# Shaping a minibinder for a viral thymidine kinase

The target is a thymidine kinase from a viral metagenome, possibly a single domain of it: MQSHNIYSGITLIYGPMFSGKTTKLIEIYREIQGTHKKCIAINYELDTRYGKNKIISHDGLAIDCYSIKNLDDFIKNNATKELIANADYIFINEAQFFDSLYTSVLYLNETLGKNVVLCGLDLDYKRDKFGTMMELLSKATNVYKMTGKCAKCSGASCYSHRSVNSHFQILIGTAEYIPLCETCYIKENNI

The starting design is a 65-residue minibinder: MTPEQRQFMADVIEYLVGKLRQWKADGISDARARELSIELAIPYGFDREEAEEVYEKAKAKFDAQ

This is the structural model for those sequences.
């Protein structure tokens, strides 16, 4: 039986601060790493003199990452070209901060054939689009809209999920849903 | 200011408290941490005056710990 990996292509995780976006990113990273795929993780840092660091979720999960300021420079740097070439999955935290986000993600996915999982804010303080995060909706194969705590169990994170392989292309508009953690979501949708 | 903007600002303040803790542990000076805080706050949609206010509240909260 052939295994289907729903994280193939571009996976977009978005929502407000402290909605569990980073936790979801790390959970996917660990799941994919368990399949022996090669993963690298990228975190935005304004001061990047050190290079390597950790992405740490609010609830204490951690993965190793590269802390960078400029995504395009990192992807095309001679020192990192082999790292990028050998990776199967690229994970991007705080993605809203990268000026080149849209073009860099398309380059990684469409030109280099990488699977990309990214998380970040959709809106800024004035409720305007935060960078190019939301332009990636039309290119994403999987979308997680995070909303905060689970309505059923008050769990750490809540989301709705859709996959292009589920016969639905894109959730339109605000997608009427109840915020559920992954465990509760599975229960509600498998009954 | 709307309740949503108030909550967003509070969340950014808490985020910056974490950054101040990280930068202190990394040996970043207070003056540099202030510059970084304001620079990091602006992309969230704050104007300069708001970014300075967010920094000052985060710094006060950090110092009280």
């Amino acid at each position: 039986m052939q295994s289907h990996n729903i994280y193939s292509g571009i996976t977009l995780i978005y929502g407000p601060m402290f909605s569990g976006k980073t936790t979801k990113l790390i959970e996917i990273y660990r799941e994919i790493q368990g399949t022996h795929k090669k993963c690298i993780a990228i975190n935005y840092e304004l001061d990047t003199r050190y290079g390597k660091n950790k992405i740490i979720s609010h609830d204490g999960l951690a993965i190793d990452c590269y802390s960078i300021k400029n995504l395009d420079d990192f992807i095309k740097n001679n020192a990192t070209k082999e790292l990028i070439a050998n990776a199967d999955y690229i994970f991007i935290n705080e993605a809203q901060f990268f000026d080149s986000l849209y073009t860099s993600v398309l380059y990684l996915n469409e030109t280099l054939g990488k699977n990309v999982v990214l998380c970040g804010l959709d809106l800024d303080y004035k409720r305007d689009k935060f960078g190019t995060m939301m332009e990636l909706l039309s290119k994403a194969t999987n979308v997680y809209k995070m909303t905060g705590k689970c309505a059923k169990c008050s769990g750490a994170s809540c989301y709705s999920h859709r996959s292009v392989n589920s016969h639905f292309q894109i959730l339109i508009g605000t997608a009427e849903y109840i915020p559920l953690c992954e465990t509760c979501y599975i229960k509600e949708n498998n009954i | 200011m709307t309740p949503e903007q108030r909550q967003f600002m509070a969340d950014v303040i808490e985020y910056l408290v974490g950054k101040l803790r990280q930068w202190k542990a990394d040996g970043i000076s207070d003056a540099r941490a202030r510059e970084l805080s304001i620079e990091l706050a602006i992309p969230y949609g704050f104007d300069r005056e708001e970014a300075e206010e967010v920094y000052e509240k985060a710094k006060a909260k950090f110092d009280a710990q």

The site consists mostly of target loops: M17 and F18, the stretch from strand residue Y44 to K52, and the stretch from L121 to F130. A target helix contributes F97. The binder meets this surface with its first two helices and the loop after them. All structures and outcomes here are computed by a model, and none has been tested experimentally.

Mutations always refer to the binder, and each trial is compared with the best design so far.

## The second helix and the loop beyond it

What does L40W do to binding? Predicted binding becomes much weaker, and the mutation is dropped. Binder L40, in the second helix, rests against target F97. With tryptophan there, the model cannot place the binder reliably. The larger ring may lack room in these surroundings, but there are no new contacts to confirm that.

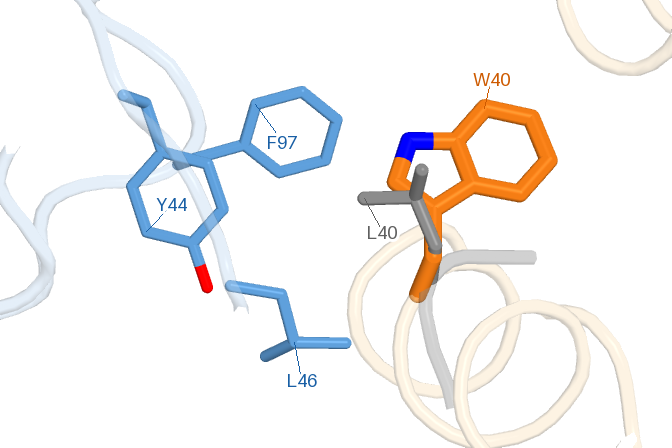
L40W near target Y44, L46 and F97, with the variant overlaid on the earlier pose, the old side chain in gray, the new one in orange and target residues in blue. Dashes in these pictures mark polar contacts in a single prediction; only those that persist from model to model count as bonds in the text.

Does the L40V+F46I variant retain less affinity? Yes, far less is predicted. Binder L40 touches target F97, and binder F46, in the loop, lies against target Y125. Both replacements are smaller and branch near the backbone, so they may fall short of these aromatic partners. No dependable pose emerges, and neither mutation can be blamed individually.

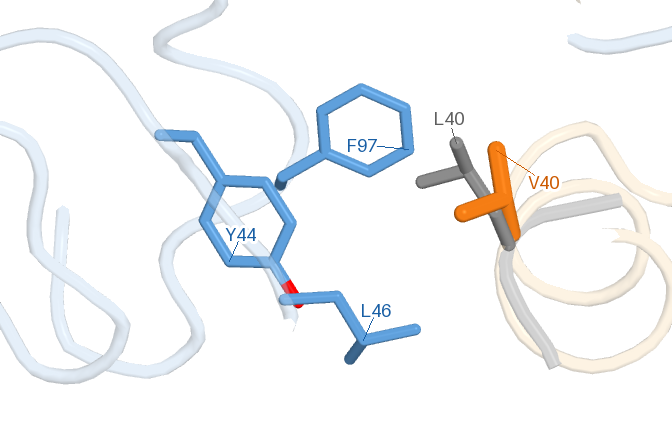
L40V beside target Y44, L46 and F97, with the variant overlaid on the earlier pose.

How does R32N+Y44R rate? As very harmful, most likely. Binder R32 sits near target R49, a like charge that asparagine would remove. Binder Y44 nestles among target M17, F97, L121 and F130, while its backbone hydrogen-bonds to that of target Y125. Putting a charge in this greasy pocket is a plausible culprit, though the mutations come together and the binding geometry is uncertain.

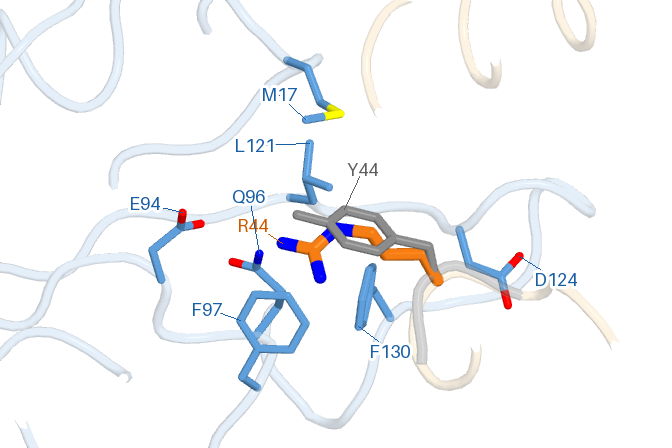
Y44R among target M17, F97, L121, F130 and their neighbours, with the variant superimposed on the earlier pose.

After G45H, how well does the binder bind? Probably far less well. Binder G45 makes a backbone hydrogen bond to target K126, and the variant has no trustworthy placement. Glycine takes little space and allows unusual backbone angles, either of which this loop may need.

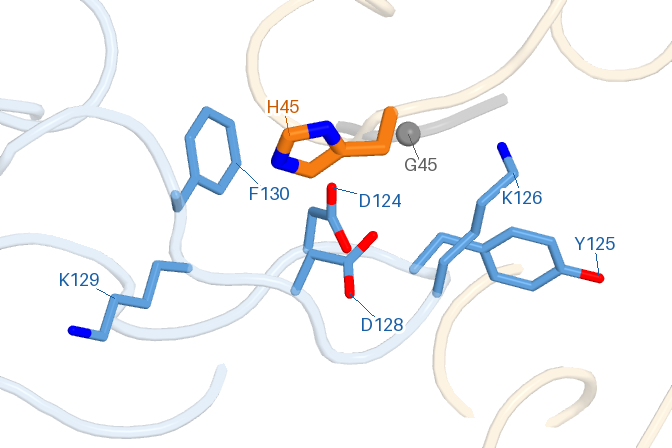
G45H near target D124, Y125, K126 and D128, with the variant overlaid on the earlier pose.

## Around target Y125 and M17

Should we keep or toss E50D? Toss it, since modelled binding worsens. Binder position 50, in the third helix, only grazes target Y125 with either acid. Elsewhere, binder Y44 loses touch with target F130. The shorter side chain may shift the binder subtly, but its own contacts do not explain the result.

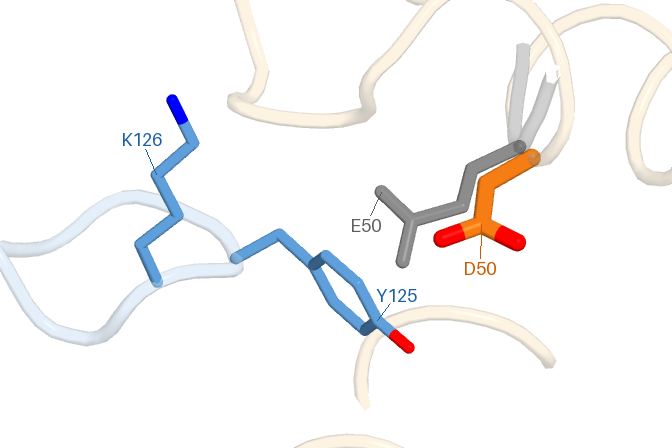
E50D beside target Y125 and K126.

What is the verdict on V12I? Unfavourable, with weaker binding predicted. Valine and isoleucine both meet target M17 from the first helix. However, binder Y44 loses its contact with target M17, and binder M1 parts from target Y125. The extra carbon may nudge an already snug interface apart.

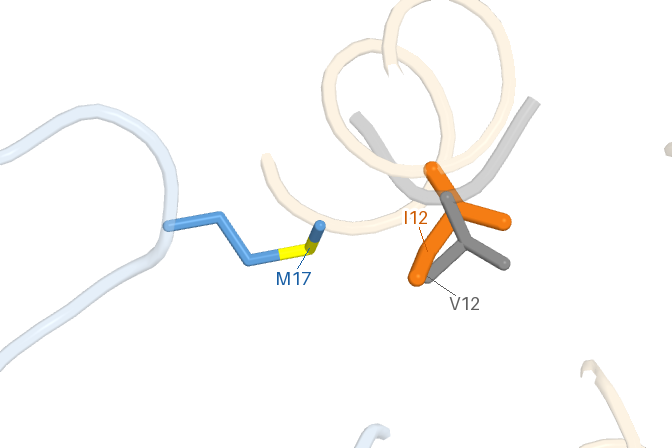
V12I next to target M17.

What consequence does F46V have? Binding is expected to weaken sharply. Binder F46 lies against the ring of target Y125, and with valine the model finds no convincing arrangement. This time the mutation stands alone. Along with the earlier isoleucine variant, it suggests that a branched aliphatic side chain is a poor substitute for this aromatic ring.

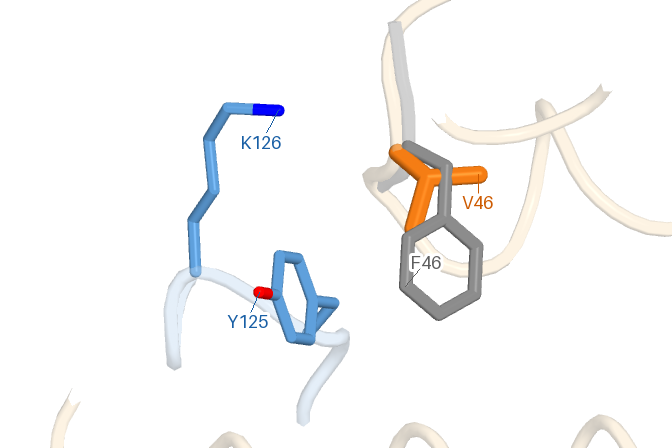
F46V near target Y125 and K126, with the variant superimposed on the earlier pose.

## The target loop from D47 to K52

Does the Q22M+R32E variant hold less affinity? No, it is predicted to hold more, and it becomes the best design so far. Binder Q22, in the first helix, barely reaches target E45, whereas methionine settles against target K52. Binder D26 also gains a salt bridge to that lysine.

At binder position 32, glutamate replaces a like-charge encounter with target R49 by a salt bridge. It also touches and hydrogen-bonds to target Y50, although it sits near the negative target D47. Better charge matching is a reasonable explanation, but the credit belongs to the pair, and both mutations carry forward.

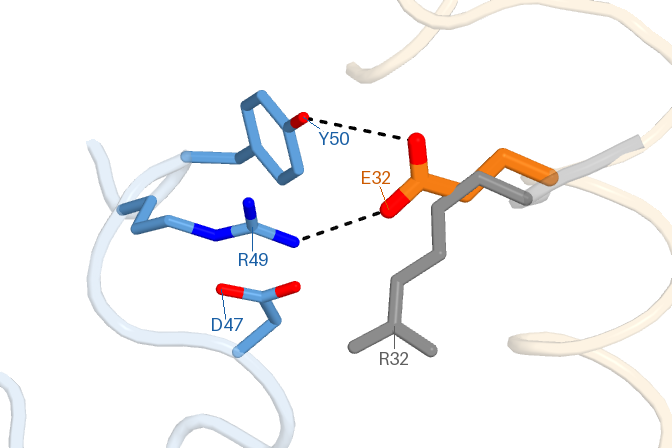
R32E with target D47, R49 and Y50.

How would you rate F8M+E32D? Strongly harmful, most likely, and no reliable pose remains. Binder F8, in the first helix, contacts target L121, D124 and Y125, a patch that flexible methionine may fill less well. Aspartate keeps the charge of binder E32 but may be too short for target R49 and Y50. Either mutation, or both, could be responsible.

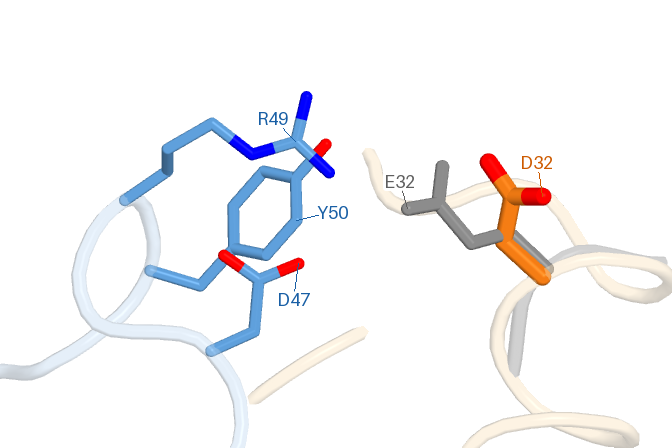
E32D near target D47, R49 and Y50, with the variant overlaid on the earlier pose.

## The patch around target F97

With P43L added, how well does the design bind? Probably better than before, so the mutation stays. Binder P43, in the second helix, touches target F97, while leucine reaches target Y44 as well. Its longer hydrophobic side chain plausibly covers the patch better, and removing proline may relax the helix. Elsewhere, binder E4 and Q5 gain contact with target R127, and binder L40 leaves target F97.

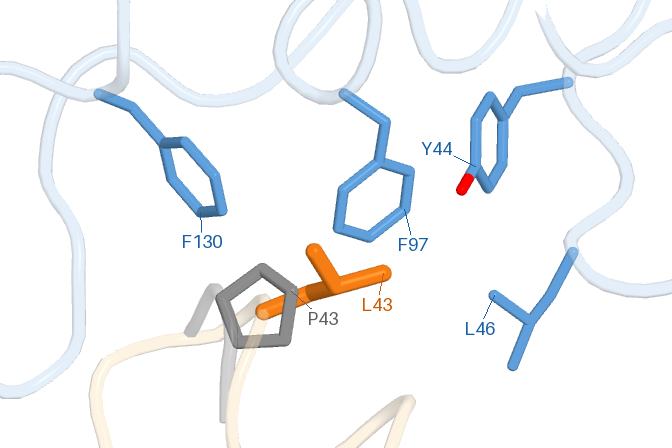
P43L among target Y44, L46, F97 and F130.

On this background, is L40W one to keep or toss? Keep it: predicted binding improves, giving a new best design so far. Binder L40 now contacts target L46, whereas tryptophan spans target Y44, L46 and F97. Binder L43 also picks up target L46.

The same mutation fares very poorly in the starting design. Neighbouring L43 may help make room for the ring, but Q22M and R32E are also present now, so the cause is not isolated. A mutation's value can depend on the rest of the binder.

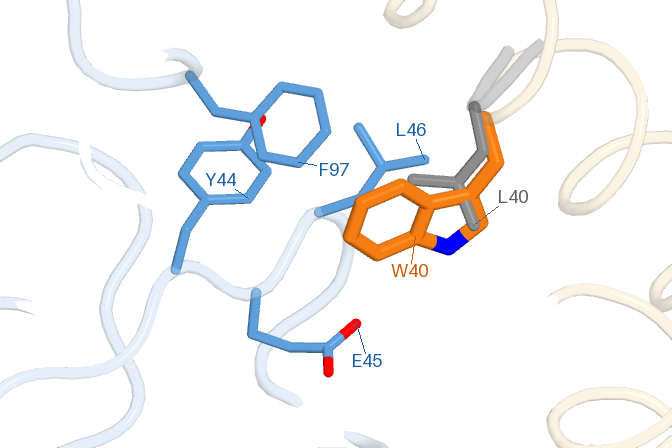
L40W beside target Y44, E45, L46 and F97.

## The first helix and the rim of the site

What is the verdict on M22W? Neutral, with computed binding about the same, so methionine stays. Tryptophan keeps the contact that binder M22 makes with target K52 and adds target I56. Touching more of the target does not necessarily bring a benefit.

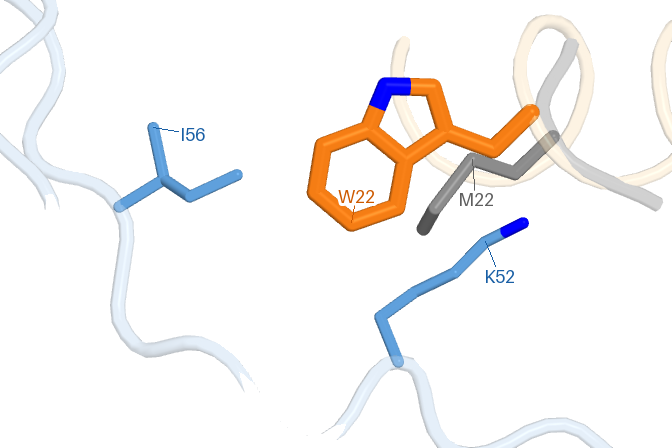
M22W near target K52 and I56.

What effect does Q5F have? Predicted binding becomes much weaker. Binder Q5 lies against target Y125 and R127 and hydrogen-bonds to the backbone of Y125. Phenylalanine still touches Y125, but it cannot make that bond and loses R127. Binder M1 and E4 lose their contacts too, and binder F8 trades target L121 for target M17. The glutamine amide seems to help seat this end of the helix.

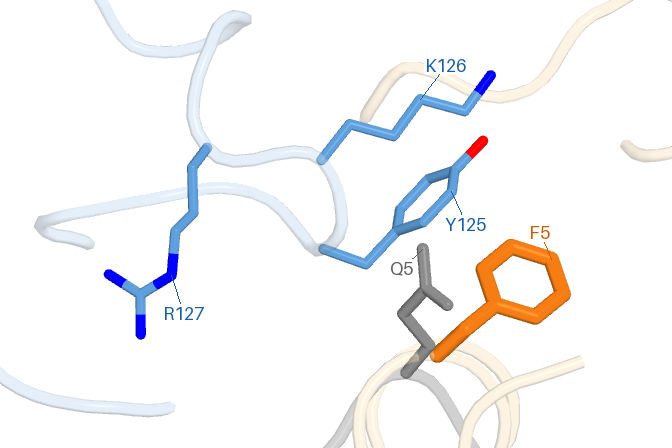
Q5F with target Y125, K126 and R127.

Does the G45D variant retain less affinity? Yes, according to the prediction. Aspartate preserves the backbone hydrogen bond from binder position 45 to target K126, adds a salt bridge to that lysine, and presses against it and target D124. But it also brings negative charge close to target D124 and D128, and binder Q5 loses target R127. Repulsion may outweigh the salt bridge. Since histidine also fares poorly, this loop may simply prefer no side chain here.

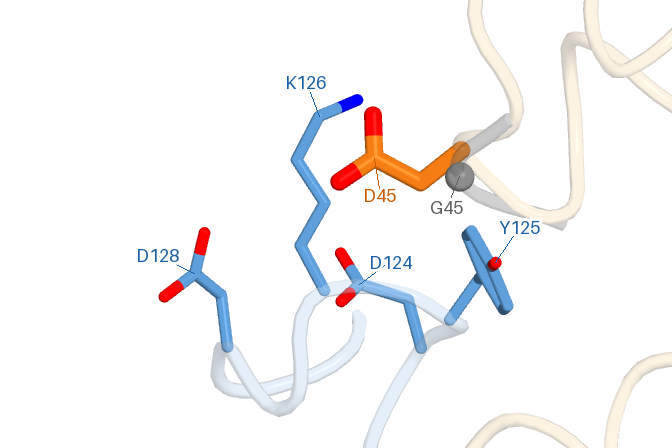
G45D among target D124, Y125, K126 and D128.

How does D11N rate? Neutral, most likely, and it is not adopted. Aspartate and asparagine both lie against target M17 and F18 from the first helix, though binder Q5 loses its contact with target R127. The charge at binder position 11 appears to matter little.

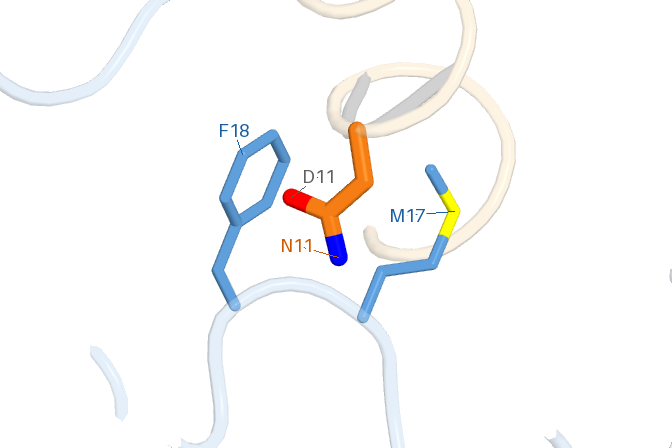
D11N near target M17 and F18, with the old binder overlaid on the new pose.

## What this target wants from a binder

The best design overall carries Q22M+R32E+L40W+P43L: MTPEQRQFMADVIEYLVGKLRMWKADGISDAEARELSIEWAILYGFDREEAEEVYEKAKAKFDAQ

It is predicted to bind far better than the starting design, and its interface is modelled with confidence.

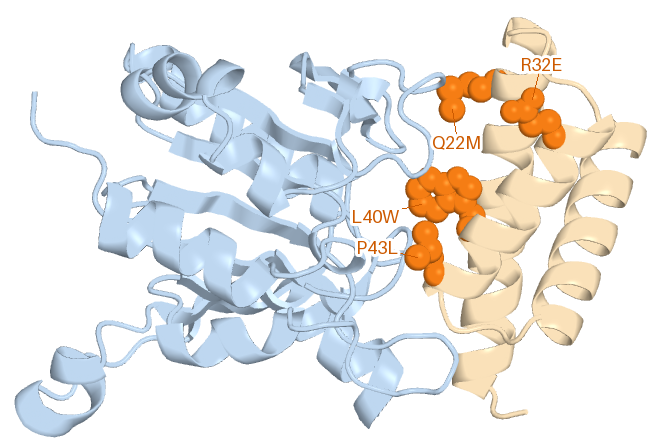
The whole final complex, with the target in pale blue, the binder in pale orange and the side chains that differ from the start as orange spheres.

The predictions favour a hydrophobic centre. Binder W40 and L43 cover target Y44, L46 and F97, with tryptophan helping only once the other retained mutations are present. Binder Y44 fills the pocket of target M17, F97, L121 and F130. Around target Y125, they favour aromatic binder F46, the hydrogen-bonding amide of binder Q5 and glycine at binder position 45. Binder F8 and Y44 look worth keeping, though each is changed only alongside another mutation.

At the edge, the predictions favour binder E32 facing target R49 and Y50, paired with binder M22 against target K52. Tryptophan at binder position 22 and asparagine at 11 are tolerated without gain. They argue against histidine or aspartate at binder position 45, valine at 46 and phenylalanine at 5, and even against the modest changes V12I and E50D.